Side-chain edits in an antibody Fv against a DUF5348 domain-containing protein

Target, a DUF5348 domain-containing protein from Bacillales: MTIYQEMIYDDDSDRWIVDFNGRFYGLHCGETFELAIGKTAIPCRIELDSVWYIVLQGIRFNLRKQDTYRIII

Starting Fv: VH: EVQLVESGGGLVQPGGSLRLSCAASGYSGIGHLMNWVRQAPGKGLEWVGDITARKEETNYNQNFKDRFTISRDKSKNTAYLQMNSLRAEDTAVYYCARWVWFPKTDEIRAYWGQGTLVTVSS VL: DIQMTQSPSSLSASVGDRVTITCRASESIKNEPFNDLNWFQQKPGKAPKLLIYSTDKLESGVPSRFSGSGSGTDFTLTISSLQPEDFATYYCHQFYGDRQAFGQGTKVEIK

Predicted starting complex, target first:
Amino acid sequence: MTIYQEMIYDDDSDRWIVDFNGRFYGLHCGETFELAIGKTAIPCRIELDSVWYIVLQGIRFNLRKQDTYRIII
Amino acid sequence: EVQLVESGGGLVQPGGSLRLSCAASGYSGIGHLMNWVRQAPGKGLEWVGDITARKEETNYNQNFKDRFTISRDKSKNTAYLQMNSLRAEDTAVYYCARWVWFPKTDEIRAYWGQGTLVTVSS
Amino acid sequence: DIQMTQSPSSLSASVGDRVTITCRASESIKNEPFNDLNWFQQKPGKAPKLLIYSTDKLESGVPSRFSGSGSGTDFTLTISSLQPEDFATYYCHQFYGDRQAFGQGTKVEIK
């Protein structure tokens, strides 16, 4: 059974945070995790320039602050 | 500054019910658990249960799960402890407490209310 | 559920003494990425106060005479030079999966 975590944006700290059943871990630039896409999980790295984005298989994807992402970390 | 205020304690007969409230003010982020912790006279701290702020998932000390229910009202930043089928051994000061994680600094803080006394007696 | 056993249950000590309190968990619990062992202080008639979180990190405003250590099932709170304001009851606390447990407490009294 695969256990996914939810990654959400926290405006107050300007960080993406990971929800471990009500306990939160704040991600740092350069941290890696797997993004859940369908039934697969793909390695990526989170970064910040003018916006938060991830690098996934060499391709940049800007994160949307209103979205919740499922990850394995 | 985060402040927690419990209310709803009092004298109740065995078999009765009581609902405690914990109102929170003074915002300090979103990474937190809303807890109920009790302390019988002259005894130690006993965790009763908690509710997550975001997903409202509850967890209970197994000793209480059939009689006690935790809930919250997101719009009022308030948590509740519903206690049913009360017994004399439930006599205690009931604290609400909030464990808060500050993602910016990776710090943990704990905030406690003043406690509310529940006395279960004939 | 996890059992948290503190030792001693009580002790008498003088101002200036070095005080050591131990906390033993019945199981070693890993809750990655978290380090879940905390210490609280409680004075009579007052709500508890967090002293140490994550085994060895001092809460803001806590004097440096307090320290924590340990791993696995065995943890220690140390007060290097007991002060009059340190006479209180001390509790260890830990997460056990999604649940929580407190130790039974250690009362530190004036000799």
């Amino acid at each position: 059974m695969t256990i996914y975590q939810e990654m959400i944006y926290d405006d107050d700290s300007d960080r993406w945070i990971v929800d471990f059943n009500g306990r939160f871990y704040g991600l740092h630039c350069g941290e890696t995790f797997e993004l859940a896409i369908g039934k697969t999980a793909i390695p990526c790295r989170i970064e910040l320039d003018s916006v938060w984005y991830i690098v996934l298989q060499g391709i940049r994807f800007n994160l949307r602050k209103q979205d919740t992402y499922r990850i394995i970390i | 500054e985060v402040q927690l205020v419990e209310s709803g304690g009092g004298l109740v007969q065995p078999g009765g019910s009581l609902r405690l409230s914990c109102a929170a003010s003074g915002y300090s982020g979103i990474g937190h658990l809303m807890n109920w912790v009790r302390q019988a006279p002259g005894k130690g701290l006993e965790w009763v249960g908690d509710i997550t702020a975001r997903k409202e998932e509850t967890n209970y000390n197994q000793n209480f799960k059939d009689r006690f229910t935790i809930s919250r009202d997101k719009s009022k930043n308030t948590a509740y402890l519903q206690m049913n089928s009360l017994r004399a051994e439930d006599t205690a000061v009931y604290y609400c407490a909030r464990w808060v994680w500050f993602p910016k600094t990776d710090e943990i803080r704990a905030y406690w209310g003043q406690g509310t006394l529940v006395t279960v007696s004939s | 559920d996890i059992q948290m056993t503190q030792s001693p249950s009580s002790l008498s000590a003088s101002v200036g003494d070095r005080v050591t309190i131990t906390c033993r968990a019945s199981e070693s619990i890993k809750n990655e990425p978290f380090n879940d062992l905390n210490w609280f202080q409680q004075k009579p008639g007052k709500a508890p106060k967090l002293l140490i979180y994550s085994t060895d990190k001092l809460e803001s405003g806590v004097p440096s005479r307090f320290s924590g250590s340990g791993s696995g099932t065995d943890f220690t709170l140390t007060i290097s030079s007991l002060q009059p304001e340190d006479f209180a009851t001390y509790y260890c606390h830990q997460f056990y999966g999604d649940r929580q447990a407190f130790g039974q407490g250690t009362k530190v009294e004036i000799k």

The site lay mostly on the target's strands. It mixed hydrophobic side chains (I8, I17, F20, F24, Y25) with acidic ones (E6, D10, D19) and basic ones (R15, R23), and included a loop at N21 and G22. Target residues carry no prefix here, while H: and L: mark the binder's heavy and light chains, each numbered sequentially. Every structure and binding outcome below was predicted by computation, and none was measured.

Each mutant was built on and compared with the best design so far, called the reference. At first this was the starting Fv.

Mutant 1 carried H:I30V, H:D106G and L:F34W. H:I30 in CDR-H1 had rested against D10 and I17, H:D106 in CDR-H3 had grazed R15 and H28, and L:F34 in CDR-L1 had lain against F20, R23 and F24. Predicted binding was weaker. No reliable pose emerged, so the new contacts were unknown. The larger indole may have crowded its site, or valine may have fallen short of I17.

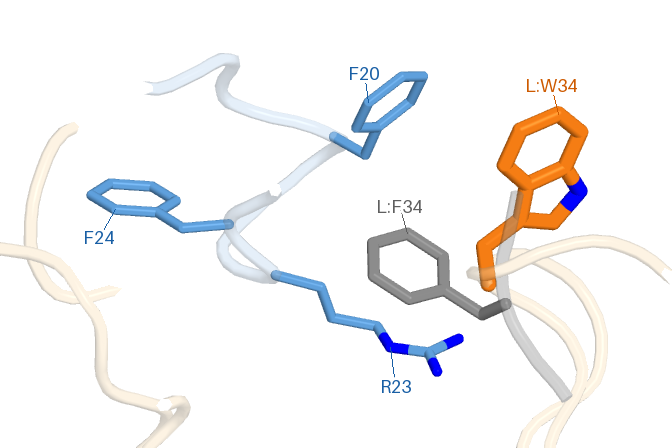
L:F34W laid onto the reference pose near F20, R23 and F24, with the old side chain gray, the new one orange and target residues blue. Dashes in these pictures mark polar contacts in a single prediction; the text follows the consensus of the predictions, so the two can differ.

Mutant 2 combined H:H32L, H:E57Y and L:F95E. H:H32 and H:E57 had only brushed G22 and N21, respectively, while L:F95 in CDR-L3 had leaned on R23. The set was expected to reduce affinity. The Fv could not be placed with confidence. Glutamate can pair with arginine, but R23 already had an acidic partner in L:D36, so a ring may have been more useful there than another charge.

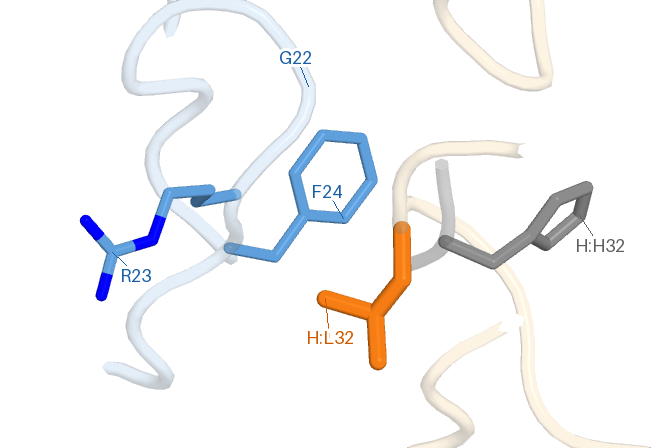
H:H32L overlaid on the reference pose, with G22, R23 and F24.

Mutant 3 paired H:I30W with H:P103E. H:I30 had touched D10 and I17, and H:P103 in CDR-H3 had sat on I17 while its backbone hydrogen-bonded to R15. Modelled binding weakened, and the pose was uncertain. Replacing proline may have loosened the loop and put a charge against I17, though the bulky tryptophan could also have been responsible.

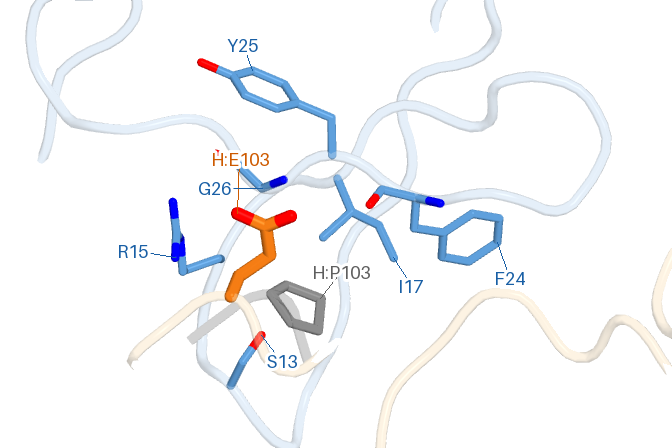
H:P103E overlaid on the reference pose, near S13, R15, I17 and F24.

Mutant 4 introduced H:R54V and L:F34H. H:R54 in CDR-H2 had formed salt bridges with E6 and D19 and lain along I8, and L:F34 had met F20, R23 and F24. Computed affinity fell, with no dependable structure to inspect. Valine cannot form salt bridges and histidine is more polar than phenylalanine, so either edit could have cost binding.

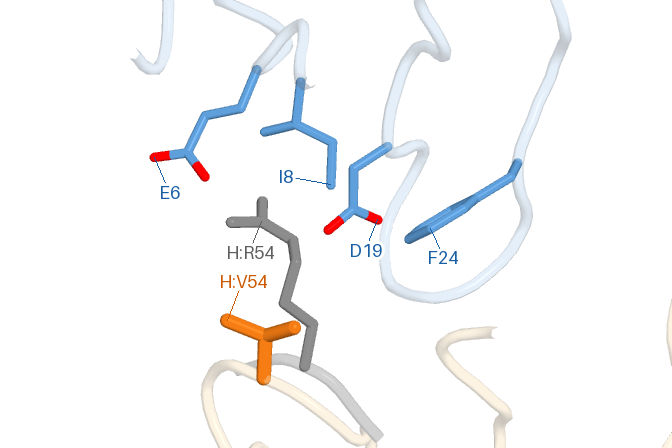
H:R54V laid onto the reference pose, with E6, I8, D19 and F24.

In mutant 5 the edits were H:P103Y, L:F34M and L:F95R. The proline had contacted R15 and I17, and both phenylalanines had flanked R23, with L:F34 also reaching F20 and F24. The prediction was for weaker binding. The new contacts remained unresolved. A plausible cost was that R23 lost its aromatic neighbors and was offered a like charge instead.

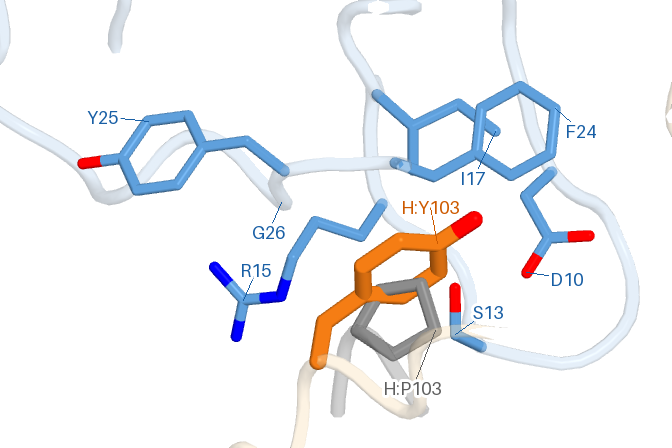
H:P103Y among target residues including D10, S13, R15 and I17.

Mutant 6 carried H:W101Y, L:P33L and L:D98I. H:W101 in CDR-H3 had rested on R23, L:P33 in CDR-L1 had touched F20 and Y25, and L:D98 in CDR-L3 had packed against and hydrogen-bonded to N21. Predicted binding was stronger, and all three edits entered the reference. H:Y101 now lay against F24 and hydrogen-bonded to the backbone of G26. L:L33 kept F20 and Y25 and also reached I73, whereas L:I98 lost the hydrogen bond and only skimmed N21. The tyrosine's new polar contact and the leucine's longer hydrophobic reach probably outweighed that loss, although no edit was tested alone.

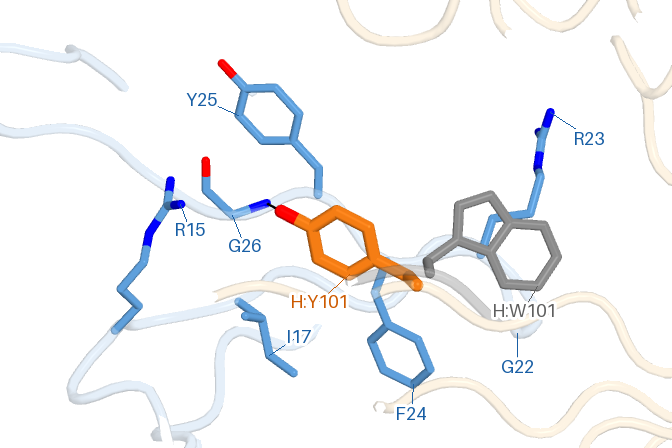
H:W101Y with nearby target residues including R23, F24, Y25 and G26.

Mutant 7 paired H:P103G with L:F34K. In the new reference, H:P103 had touched S13 and I17 and kept its backbone bond to R15, while L:F34 had nestled among F20, R23, F24 and Y25. These edits were expected to reduce affinity greatly. No trustworthy pose was found. Glycine may have made the loop too flexible, and lysine would have brought a positive charge into an aromatic patch beside R23.

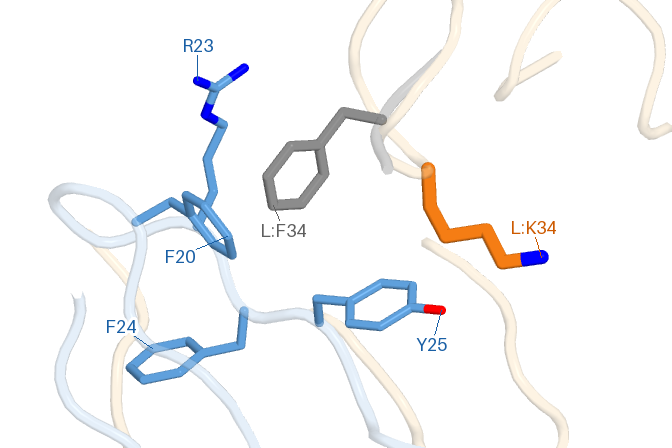
L:F34K overlaid on the reference pose, with F20, R23, F24 and Y25.

Mutant 8 changed only the light chain, with L:F34D, L:Y96Q and L:G97D. L:F34 had occupied that aromatic patch, L:Y96 had made a backbone hydrogen bond to R23, and L:G97 had just reached R23. Modelled binding was much weaker, and the complex was poorly defined. Extra acids near the arginine apparently could not make up for the aromatic side chains removed.

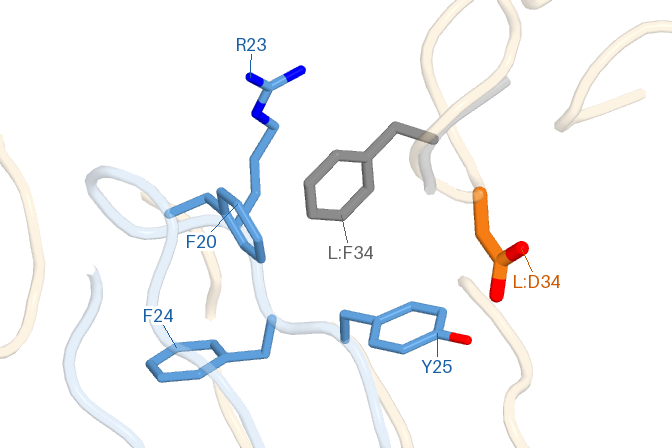
L:F34D laid onto the reference pose, beside F20, R23, F24 and Y25.

Mutant 9 combined H:R54Y, H:E57T and L:F95W. H:R54 had bridged E6 and D19 and touched I8, H:E57 had grazed N21, and L:F95 had held R23 through packing and a backbone hydrogen bond. Predicted affinity dropped sharply. The geometry was too uncertain to read. Loss of the arginine's salt bridges was a likely cause, but this comparison could not separate the edits.

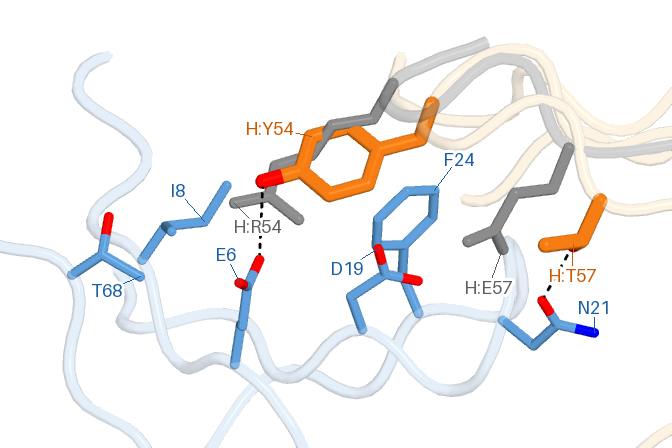
H:R54Y and H:E57T near E6, I8, D19 and N21.

Mutant 10 introduced H:T52R and L:L33M. H:T52 in CDR-H2 had sat against G22, and L:L33 against F20, Y25 and I73. Binding was computed to be far weaker, without a reliable pose. Arginine may have been too large for the close approach to the target's loop, or flexible methionine may have fitted less well than leucine.

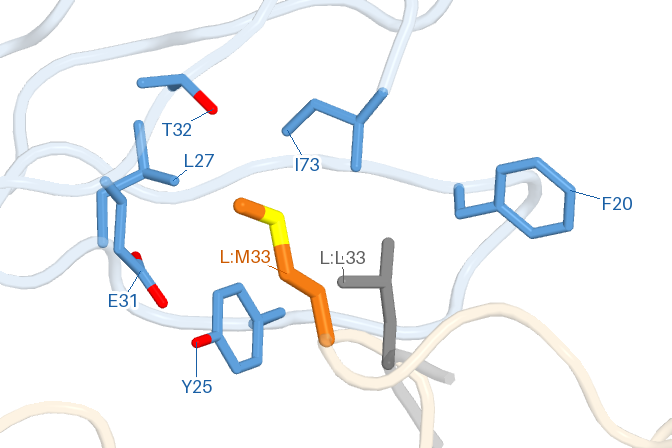
L:L33M among target residues including F20, Y25, L27 and I73.

In mutant 11 the edits were H:R54N, H:N59Y and H:K104S. H:R54 had engaged E6, I8 and D19, H:N59 had lacked a consistent partner, and H:K104 had touched S13. A large reduction in affinity was expected. New contacts could not be assigned. Asparagine is short and neutral, so it probably could not replace an arginine spanning both acids.

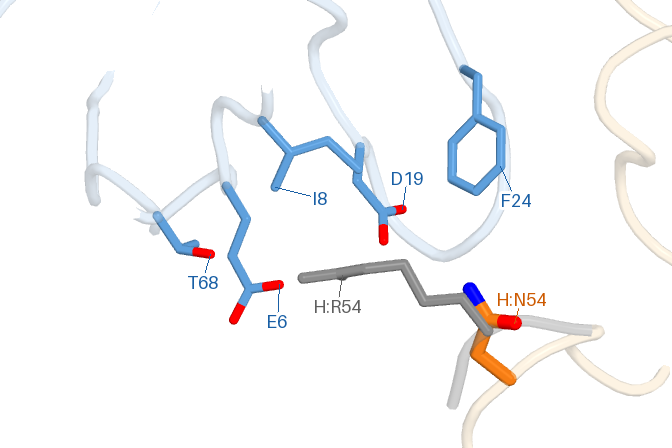
H:R54N with E6, I8, D19, F24 and T68.

Mutant 12 paired H:R54Y with H:Y101Q. The arginine had held E6, I8 and D19, and the tyrosine had contacted F24 and the G26 backbone. Predicted binding was much weaker, and the Fv's placement was doubtful. The likely explanation was the loss of charge pairing in CDR-H2, of ring packing in CDR-H3, or of both.

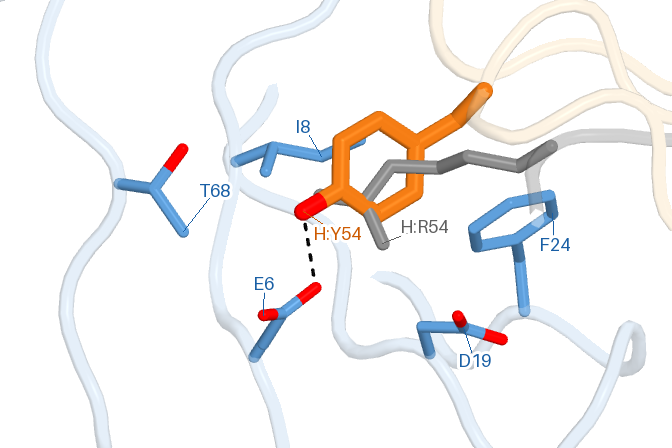
H:R54Y with E6, I8, D19, F24 and T68.

Mutant 13 carried H:H32Y, L:L33Y and L:F34I. H:H32 had made no persistent contact. L:L33 and L:F34 had shared F20 and Y25, with the leucine extending to I73 and the phenylalanine to R23 and F24. Modelled affinity fell steeply, and no convincing pose resulted. The CDR-L1 pair was still one aromatic and one aliphatic residue, in reverse order, which suggested that shape at each position might matter.

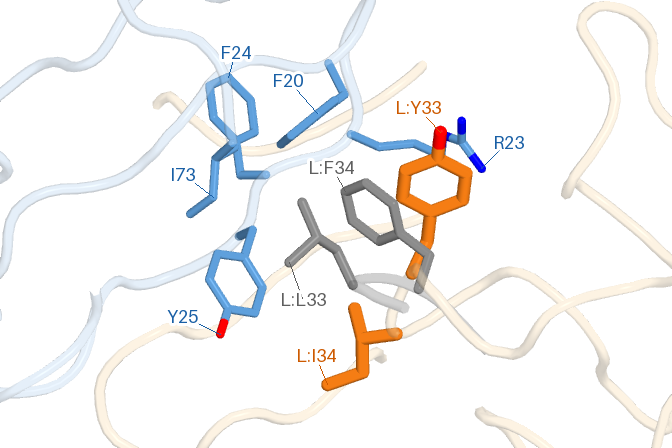
L:L33Y and L:F34I overlaid on the reference pose, with F20, R23, F24, Y25 and I73.

Mutant 14 combined H:G31F and L:F95W. H:G31 in CDR-H1 had only brushed G22 and F24, and L:F95 had lain against R23 and made a backbone hydrogen bond to it. The pair was expected to enhance affinity greatly, and this mutant became the reference. H:F31 spread over I8, D10, I17 and F24, while L:W95 stayed against R23 without the hydrogen bond. Elsewhere, H:Y101 gained contact with I17 and H:P103 with D10. The new phenyl ring probably covered a largely hydrophobic surface that glycine had left open. L:F95W had also appeared in mutant 9, but never alone, so its share was unknown.

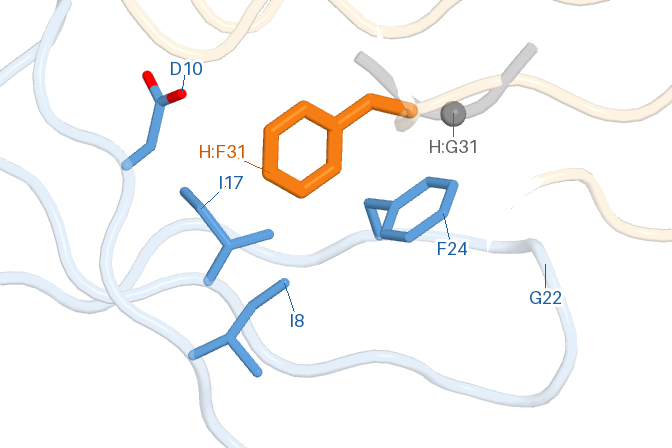
H:G31F with I8, D10, I17, G22 and F24.

Mutant 15 introduced H:H32Y and L:L33Y, this time keeping L:F34. H:H32 had grazed F24, and L:L33 had rested on F20, Y25 and I73. Predicted binding was far weaker, and the pose was unreliable. The tyrosines were therefore unfavorable as a pair even without L:F34I. One of them may have been too bulky, but the contacts did not show which.

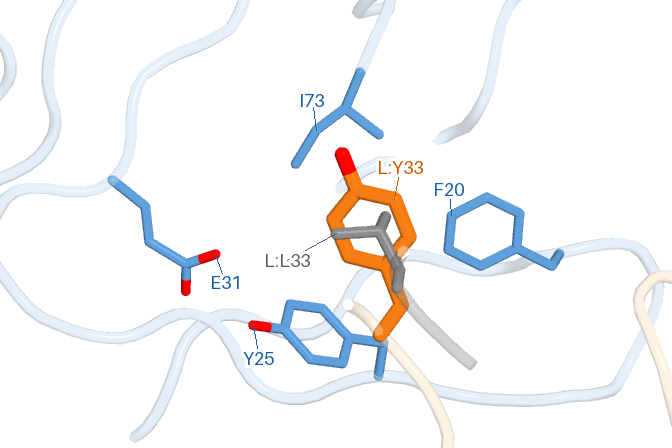
L:L33Y with F20, Y25, E31 and I73.

The best design overall was mutant 14, with much stronger predicted binding than the start and a confidently modelled interface. It carried H:G31F, H:W101Y, L:P33L, L:F95W and L:D98I.

Final Fv: VH: EVQLVESGGGLVQPGGSLRLSCAASGYSGIFHLMNWVRQAPGKGLEWVGDITARKEETNYNQNFKDRFTISRDKSKNTAYLQMNSLRAEDTAVYYCARWVYFPKTDEIRAYWGQGTLVTVSS VL: DIQMTQSPSSLSASVGDRVTITCRASESIKNELFNDLNWFQQKPGKAPKLLIYSTDKLESGVPSRFSGSGSGTDFTLTISSLQPEDFATYYCHQWYGIRQAFGQGTKVEIK

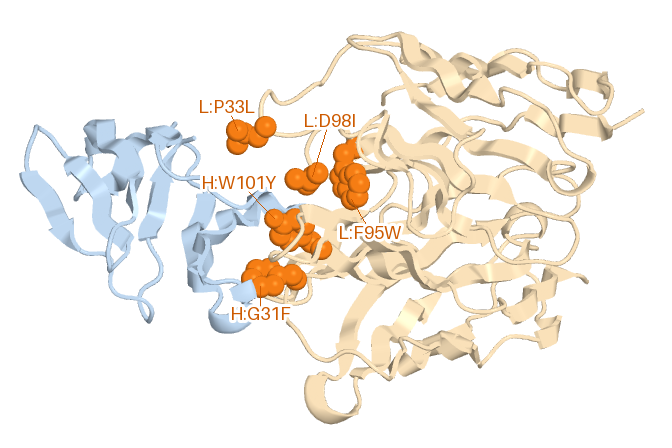
The whole final complex, with the target pale blue, the binder pale orange and side chains that differ from the start as orange spheres.

Against this target, the predictions favored hydrophobic cover of the strands. On the heavy chain this meant phenylalanine at H:31 over I8, I17 and F24, tyrosine at H:101 to pack and reach the G26 backbone, and proline at H:103 beside D10, R15 and I17. On the light chain it meant leucine at L:33 against F20, Y25 and I73, phenylalanine at L:34 in the aromatic patch, and an aromatic ring at L:95 against R23.

The favored design also matched the target's charges, with H:R54 facing E6 and D19, H:K55 facing E6, H:D106 facing R15 and L:D36 facing R23. At the target's loop, the small H:T52 sat on G22, while H:N59 and L:I98 met N21.

The predictions disfavored every mutant that replaced H:R54, H:P103 or L:F34, put a charge at L:95, or exchanged the leucine at L:33 for methionine or tyrosine. Those edits always came with others, so the case for avoiding them was firmest where varied replacements repeatedly accompanied weaker predicted binding.